# Shaping a minibinder for the exodeoxyribonuclease 7 small subunit

A lone tyrosine stands among the leucines and acidic side chains of our target, the exodeoxyribonuclease 7 small subunit from the Bacteroidota/Chlorobiota group. All structures and outcomes here are computed, not measured, and real binding may differ.

Target: MPDASDAADRTFEDTLERLEDIVDTLEDDPASLDEALDAYEEGVALANECLDRLEEAEQRVSELSID

Starting binder: DEEDEEEEEEEEEEEEKKKDSDNDNDNLLKRIISLILRLETIVERLFSKVLKKINRQDDSEDVKKLKKRIKKKTDQQLDKIKKKLDEIRKKKLS

The two are predicted to dock like this:
């Protein structure tokens, strides 16, 4: 297990990659409706996480811009 | 030989004050906006692919209810993304 130190720091990039993988999976060969719905629910949750992380980053940039 | 009515003084018009320190923050904000736009596109694709799978089902009331639920949830997510994008753009204007 080589991810002992920095796994948490890569969470946003991993989340975005996972989201794109979900979309690609739905495009290629969705096995069943239930699997597609599970993928959709996960994708929406991941999208919310990505958006929250981007809002936090925007907030930090805004705090640096005092003017 | 020259019809030099070169009255183009726009280069010397009003010296403009530019702040280099704000340039780095502007680049970070542009990157954040780009990622939000990418996220919006991904959500649209996610919905399109799921809807395509749902459309291959029958036209039962259960399937129609499912379509409405997925569309509502997707519209809520897209509205959330667009609202945050608008908020960031408004901050940049101030």
């Amino acid at each position: 297990m080589p991810d002992a130190s920095d796994a948490a720091d890569r969470t946003f990039e991993d989340t975005l990659e996972r989201l794109e993988d979900i979309v690609d999976t739905l495009e290629d060969d969705p096995a069943s409706l239930d699997e597609a719905l599970d993928a959709y629910e996960e994708g929406v949750a991941l999208a919310n996480e990505c958006l929250d992380r981007l809002e936090e980053a925007e907030q930090r940039v805004s705090e640096l811009s005092i003017d | 030989d020259e019809e030099d009515e070169e009255e183009e003084e726009e280069e010397e018009e009003e010296e403009e004050k530019k702040k280099d320190s704000d340039n780095d923050n502007d680049n970070l904000l542009k990157r954040i906006i780009s990622l939000i736009l990418r996220l919006e596109t991904i959500v649209e694709r996610l919905f399109s692919k799921v809807l395509k799978k749902i459309n291959r089902q029958d036209d039962s009331e259960d399937v129609k209810k499912l379509k409405k639920r997925i569309k509502k949830k997707t519209d809520q997510q897209l509205d959330k993304i667009k609202k945050k994008l608008d908020e960031i753009r408004k901050k940049k204007l101030s």

The 94-residue binder lays its second and third helices against the target, on either side of that tyrosine, Y40. Each round mutates the parent sequence, meaning the best design so far. Residues belong to the binder unless marked as the target's.

## Round 1

Is there any binding benefit from L28→Y and Q77→S?

Result: No benefit and no harm are predicted, so the parent sequence stays.

Tyrosine rests on target V61, as leucine does. In helix 3, the short serine loses glutamine's hydrogen bond to target N48, which appears dispensable in this pairing.

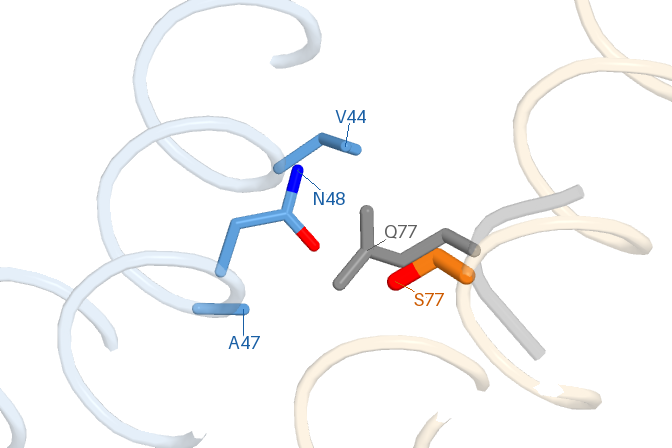
Q77→S near target V44, A47 and N48, with the old side chain gray, the new one orange and target residues blue. Here and below, any dashes link polar atoms that lie close in one sampled model; the text follows the consensus of the predictions, so the two can differ.

## Round 2

Which way does affinity move with L35→K?

Result: Upward, the model predicts. This variant becomes the parent sequence.

Lysine keeps leucine's packing against target F12 and L54 and adds a salt bridge to target D9. Nearby in helix 2, R38 switches its salt bridge from target E20 to E13. The likely explanation is that this spot, where hydrophobic surface meets acidic residues, suits a polar tip better than leucine.

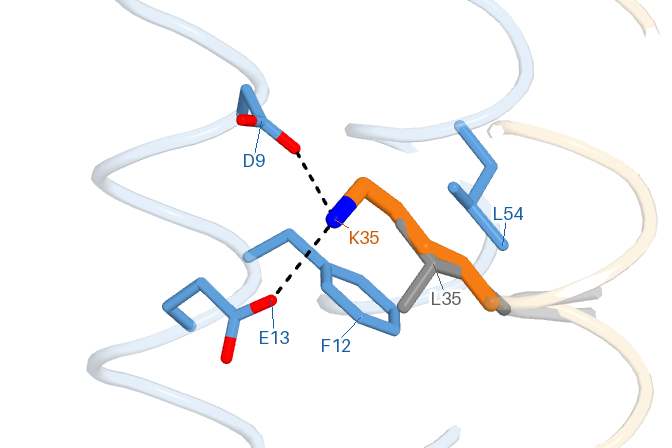
L35→K among target D9, F12, E13 and L54.

## Round 3

Do K35→N and K80→R damage binding?

Result: They don't; predicted binding is stable, and the parent sequence is kept.

Asparagine still touches target F12 and L54 but loses the D9 salt bridge. In helix 3, arginine keeps lysine's contacts and adds bridges to target D52 and E55. Either the changes offset each other, or polarity matters more than charge at position 35.

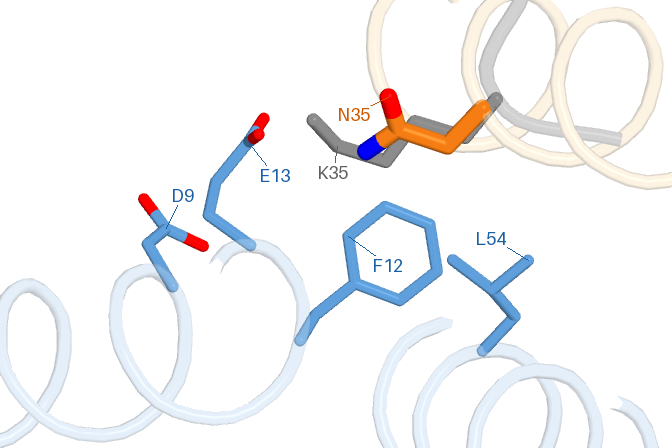
K35→N among target D9, F12, E13 and L54.

## Round 4

Is I32→L with K80→R a gain or a loss for binding?

Result: Seemingly a wash, by prediction. Neither mutation is kept.

Leucine covers target A57 and E58 just as its isomer does. R80 again bridges to target D52, suggesting that an extra salt bridge need not bring an advantage.

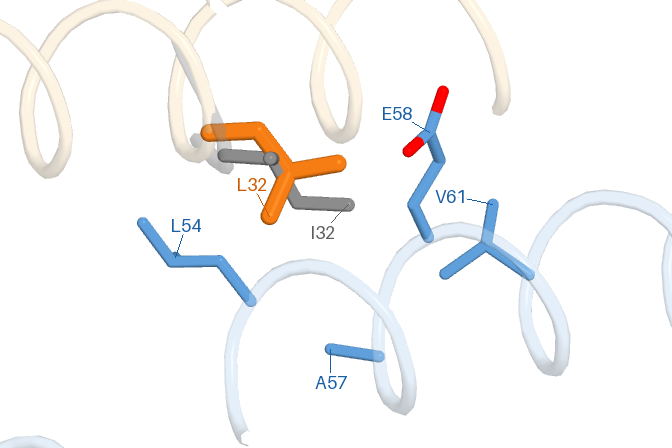
I32→L beside target L54, A57, E58 and V61.

## Round 5

Does binding rise after R45→E and K49→Y?

Result: No, computed binding stays flat, and the parent sequence stands.

Both helix 2 positions give up salt bridges, R45 to target D24 and E27, and K49 to E27. Glutamate only grazes the target, while tyrosine spreads over target V23, L26 and E27. Its packing may compensate, or the bridges may be worth little.

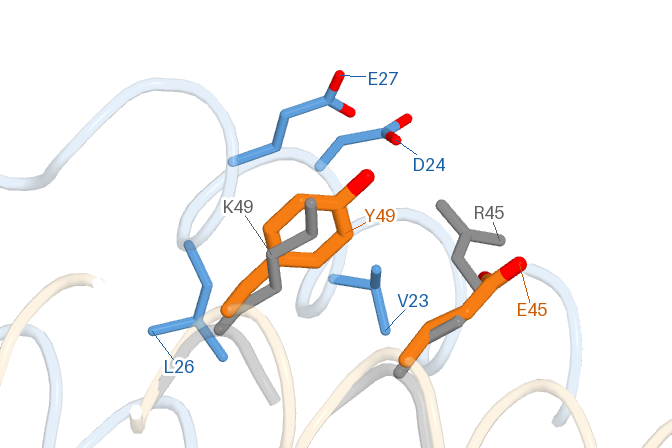
R45→E and K49→Y facing target V23, D24, L26 and E27.

## Round 6

Does binding benefit from I42→R, V43→N and I70→D?

Result: No, they are a large predicted liability, and all are discarded.

In the parent sequence, I42 nestles against target L16, L19 and E20, V43 skims target A47, and I70 lies on target L37 and Y40. The variant cannot be placed reliably, so its contacts are unknown. Burying charged or polar groups is costly and probably explains the loss, though no single mutation can be blamed.

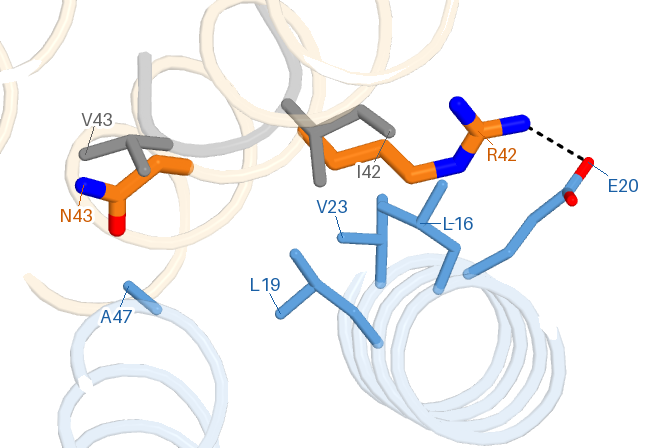
I42→R and V43→N with target L16, L19, E20, V23 and A47.

## Round 7

Where does affinity go with K53→I and I54→L?

Result: Nowhere; the prediction stays put, as does the parent sequence.

At the end of helix 2, isoleucine keeps lysine's contact with target A36 but cannot hydrogen-bond to the backbone of target D29 and A31. L54 settles more fully onto target L33, while L66 loses that contact. The exchanges appear to balance.

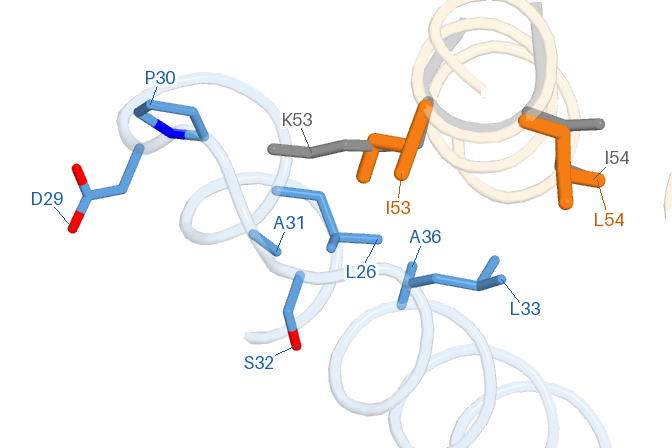
K53→I and I54→L near target D29, A31, L33 and A36.

## Round 8

Does S21→V harm binding?

Result: It doesn't; modelled binding holds steady. The parent sequence keeps serine.

Neither side chain makes lasting contact with the target from this loop, which probably explains the indifference.

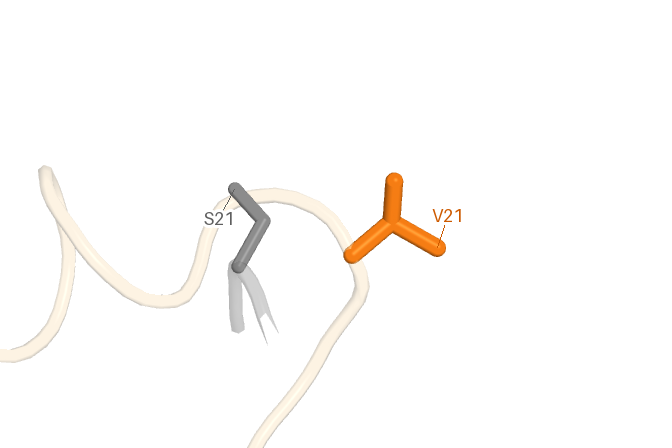
S21→V, with the old binder laid onto the new pose and no target residue close enough to draw.

## Round 9

Do N25→Q and R38→K amount to a gain or a loss?

Result: Seemingly neither, in the prediction. The parent sequence is unchanged.

At the start of helix 2, glutamine trades asparagine's hydrogen bond to target S65 for one to the backbone of target L64. K38 still touches target L16 but loses arginine's bridge to target E13, with no evident net cost.

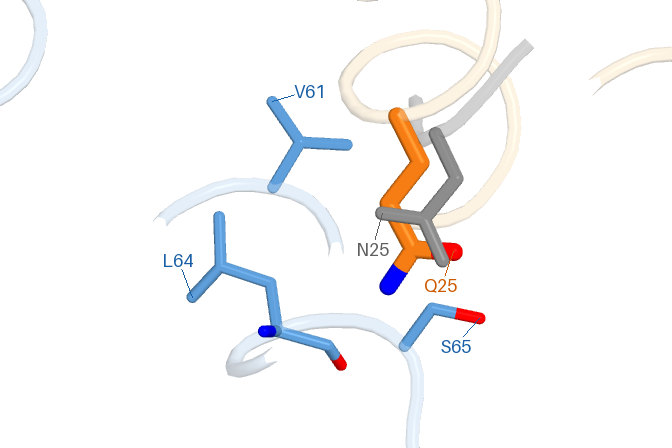
N25→Q beside target V61, L64 and S65.

## Round 10

Does Q57→H raise binding?

Result: No, expected binding stays level, and the mutation is dropped.

Histidine leans on target L33 from a binder loop, as glutamine does, and apparently serves equally well. L66 and I70 lose contact with target L33 and L37, respectively.

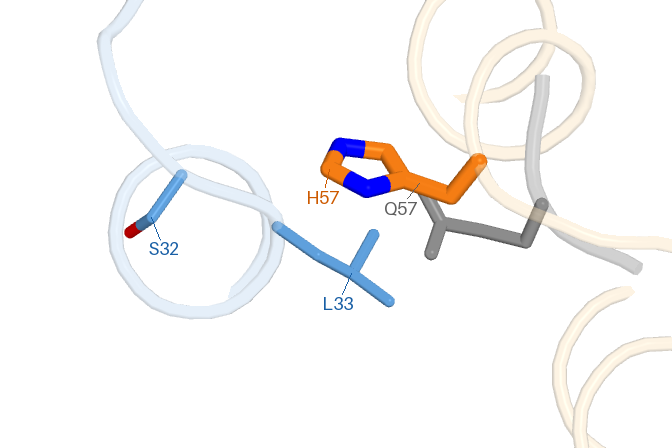
Q57→H beside target S32 and L33.

## Round 11

Is there any benefit from N25→K and K49→A?

Result: Yes, a predicted binding benefit. Both mutations enter the parent sequence.

K25 preserves the hydrogen bond to target S65 and brings positive charge near the target's acidic tail. A49 still touches target L26 but gives up the E27 salt bridge, and K53 gains a hydrogen bond to the backbone of target P30. The new charge or alanine's preference for helices might help, but the contacts do not settle it.

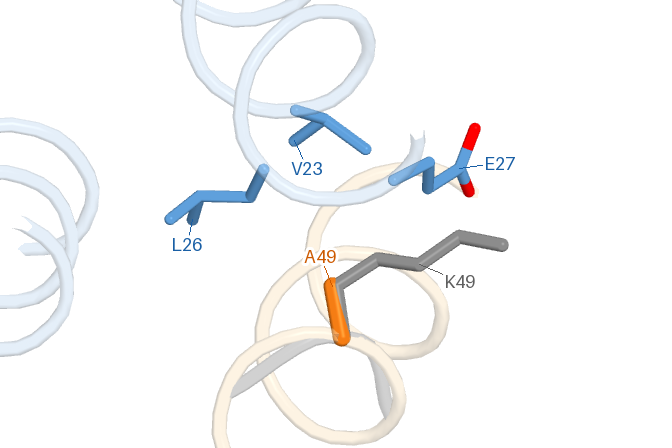
K49→A facing target V23, L26 and E27.

## Round 12

In which direction does affinity move with L28→N, L39→V and I54→E?

Result: Downward, by prediction. The parent sequence stays.

N28 still meets target V61. Midway along helix 2, L39 reaches target A47, C50 and L51, whereas the shorter valine touches target F12 and L51. E54 loses isoleucine's faint contact with target L33, and neighboring K53 and Q57 lose packing too. An underfilled pocket or a loosened helix end could be responsible.

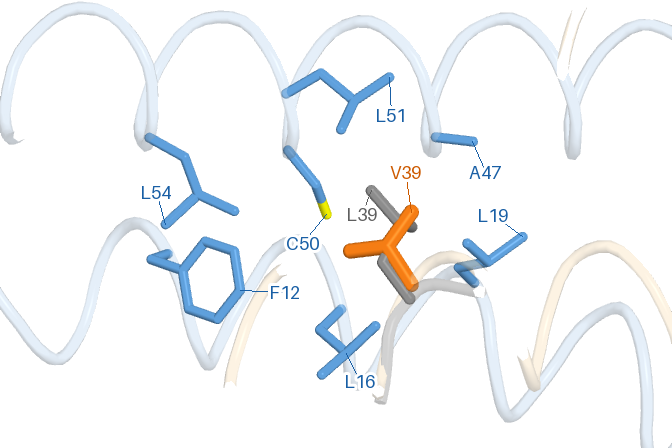
L39→V among target F12, A47, C50 and L51.

## Round 13

Do E14→R, L29→Y and I88→V damage binding?

Result: They don't; predicted binding improves. All three join the parent sequence.

Y29 takes over leucine's contact with target V61, and V88 takes over isoleucine's with target E58. Position 14, in helix 1, has no lasting target contact either way. These contacts do not explain the gain, although a more positive binder might suit this acidic target at a distance.

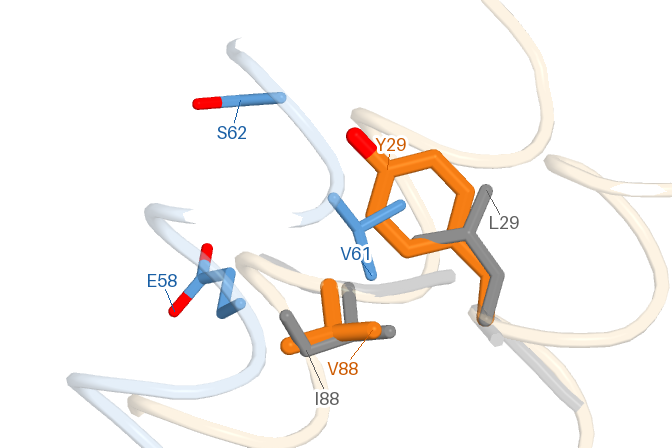
L29→Y and I88→V near target E58, V61 and S62.

## Round 14

Are I32→W, K35→R and L66→I a gain or a loss?

Result: Seemingly a loss in predicted binding. None is carried forward.

Tryptophan extends isoleucine's footprint to target L54 and V61, but K25 and Y29 lose their packing on V61. R35 adds a bridge to target E13 and leaves target L54, while I66 keeps target L37 but loses L33. The bulky ring may crowd out its neighbors, though the other mutations could contribute.

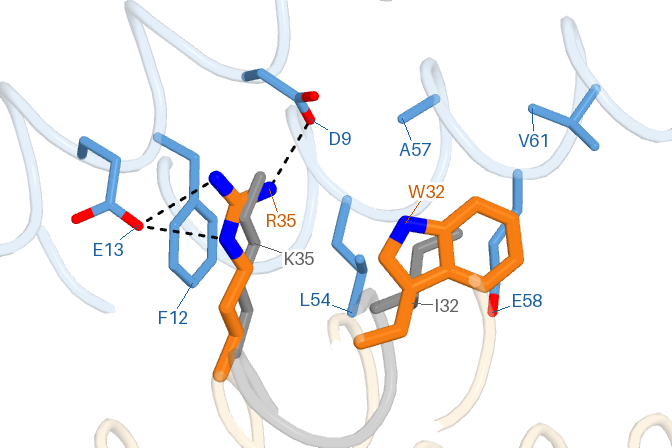
I32→W and K35→R with target D9, F12, E13, L54 and V61.

## Round 15

Does binding rise after R45→I, L46→R and I70→V?

Result: No, it falls sharply in the prediction. The parent sequence is retained.

I45 loses arginine's contacts with target V23, D24 and E27. R46 bridges to target D24, abandoning leucine's place against target Y40 and G43. V70 keeps its packing and backbone hydrogen bond with target Y40. Since round 5 tolerates losing R45, the vacated hydrophobic site at position 46 is the leading suspect, though it is not tested alone.

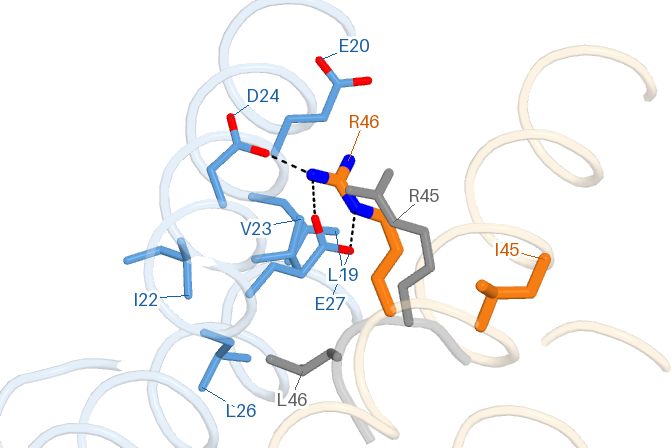
R45→I and L46→R near target L19, V23, D24 and E27.

## Round 16

Does R45→K offer any binding benefit?

Result: The model predicts neither benefit nor harm, so arginine stays.

Lysine only brushes target V23 and E27, and the salt bridges to target D24 and E27 disappear. This single mutation suggests that they contribute little.

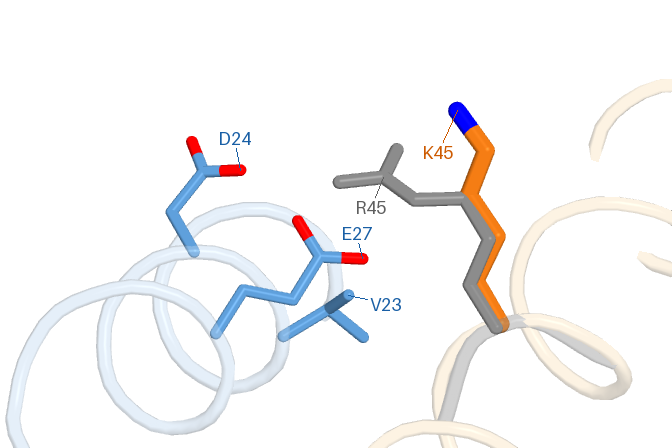
R45→K facing target V23, D24 and E27.

## What this target wants

The best design comes from round 13 and carries E14→R, N25→K, L29→Y, L35→K, K49→A and I88→V. Its predicted binding is far better than the starting binder's, and its interface is modelled with confidence.

Final binder: DEEDEEEEEEEEEREEKKKDSDNDKDNLYKRIISKILRLETIVERLFSAVLKKINRQDDSEDVKKLKKRIKKKTDQQLDKIKKKLDEVRKKKLS

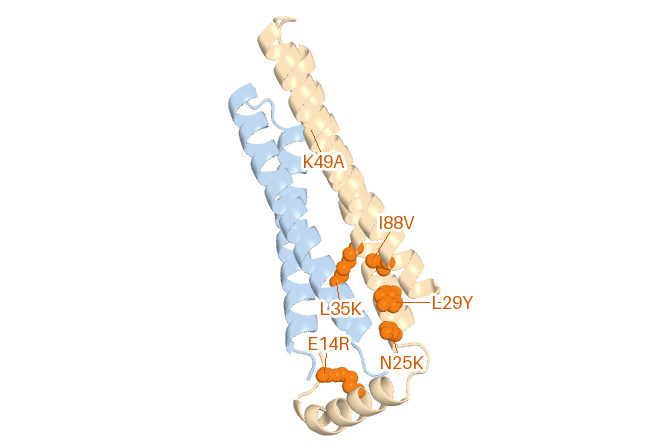
The final complex, with the target pale blue, the binder pale orange and side chains that differ from the start as orange spheres.

The predictions favor a hydrophobic center: L39 against target A47, C50 and L51, I42 against target L19 and V23, and L46, V50 and I70 around target Y40. T74 also hydrogen-bonds to that tyrosine. Medium aliphatic side chains suit position 32, and leucine or tyrosine can cover target V61 from positions 28 and 29.

At the acidic rim, they favor lysine over leucine at position 35, the only gain traced to a single mutation. K25, which reaches target D67 in the final model, and A49 are favored as a pair. Positions 38, 45, 53 and 80 appear more forgiving, and salt bridges alone are a poor guide.

The predictions argue against charge at positions 42, 46 and 70, a shorter side chain at 39, and a bulky ring at 32. Each warning comes from mutations made together, but the most consistent lesson is to keep the hydrophobic center filled and place charge around its edge.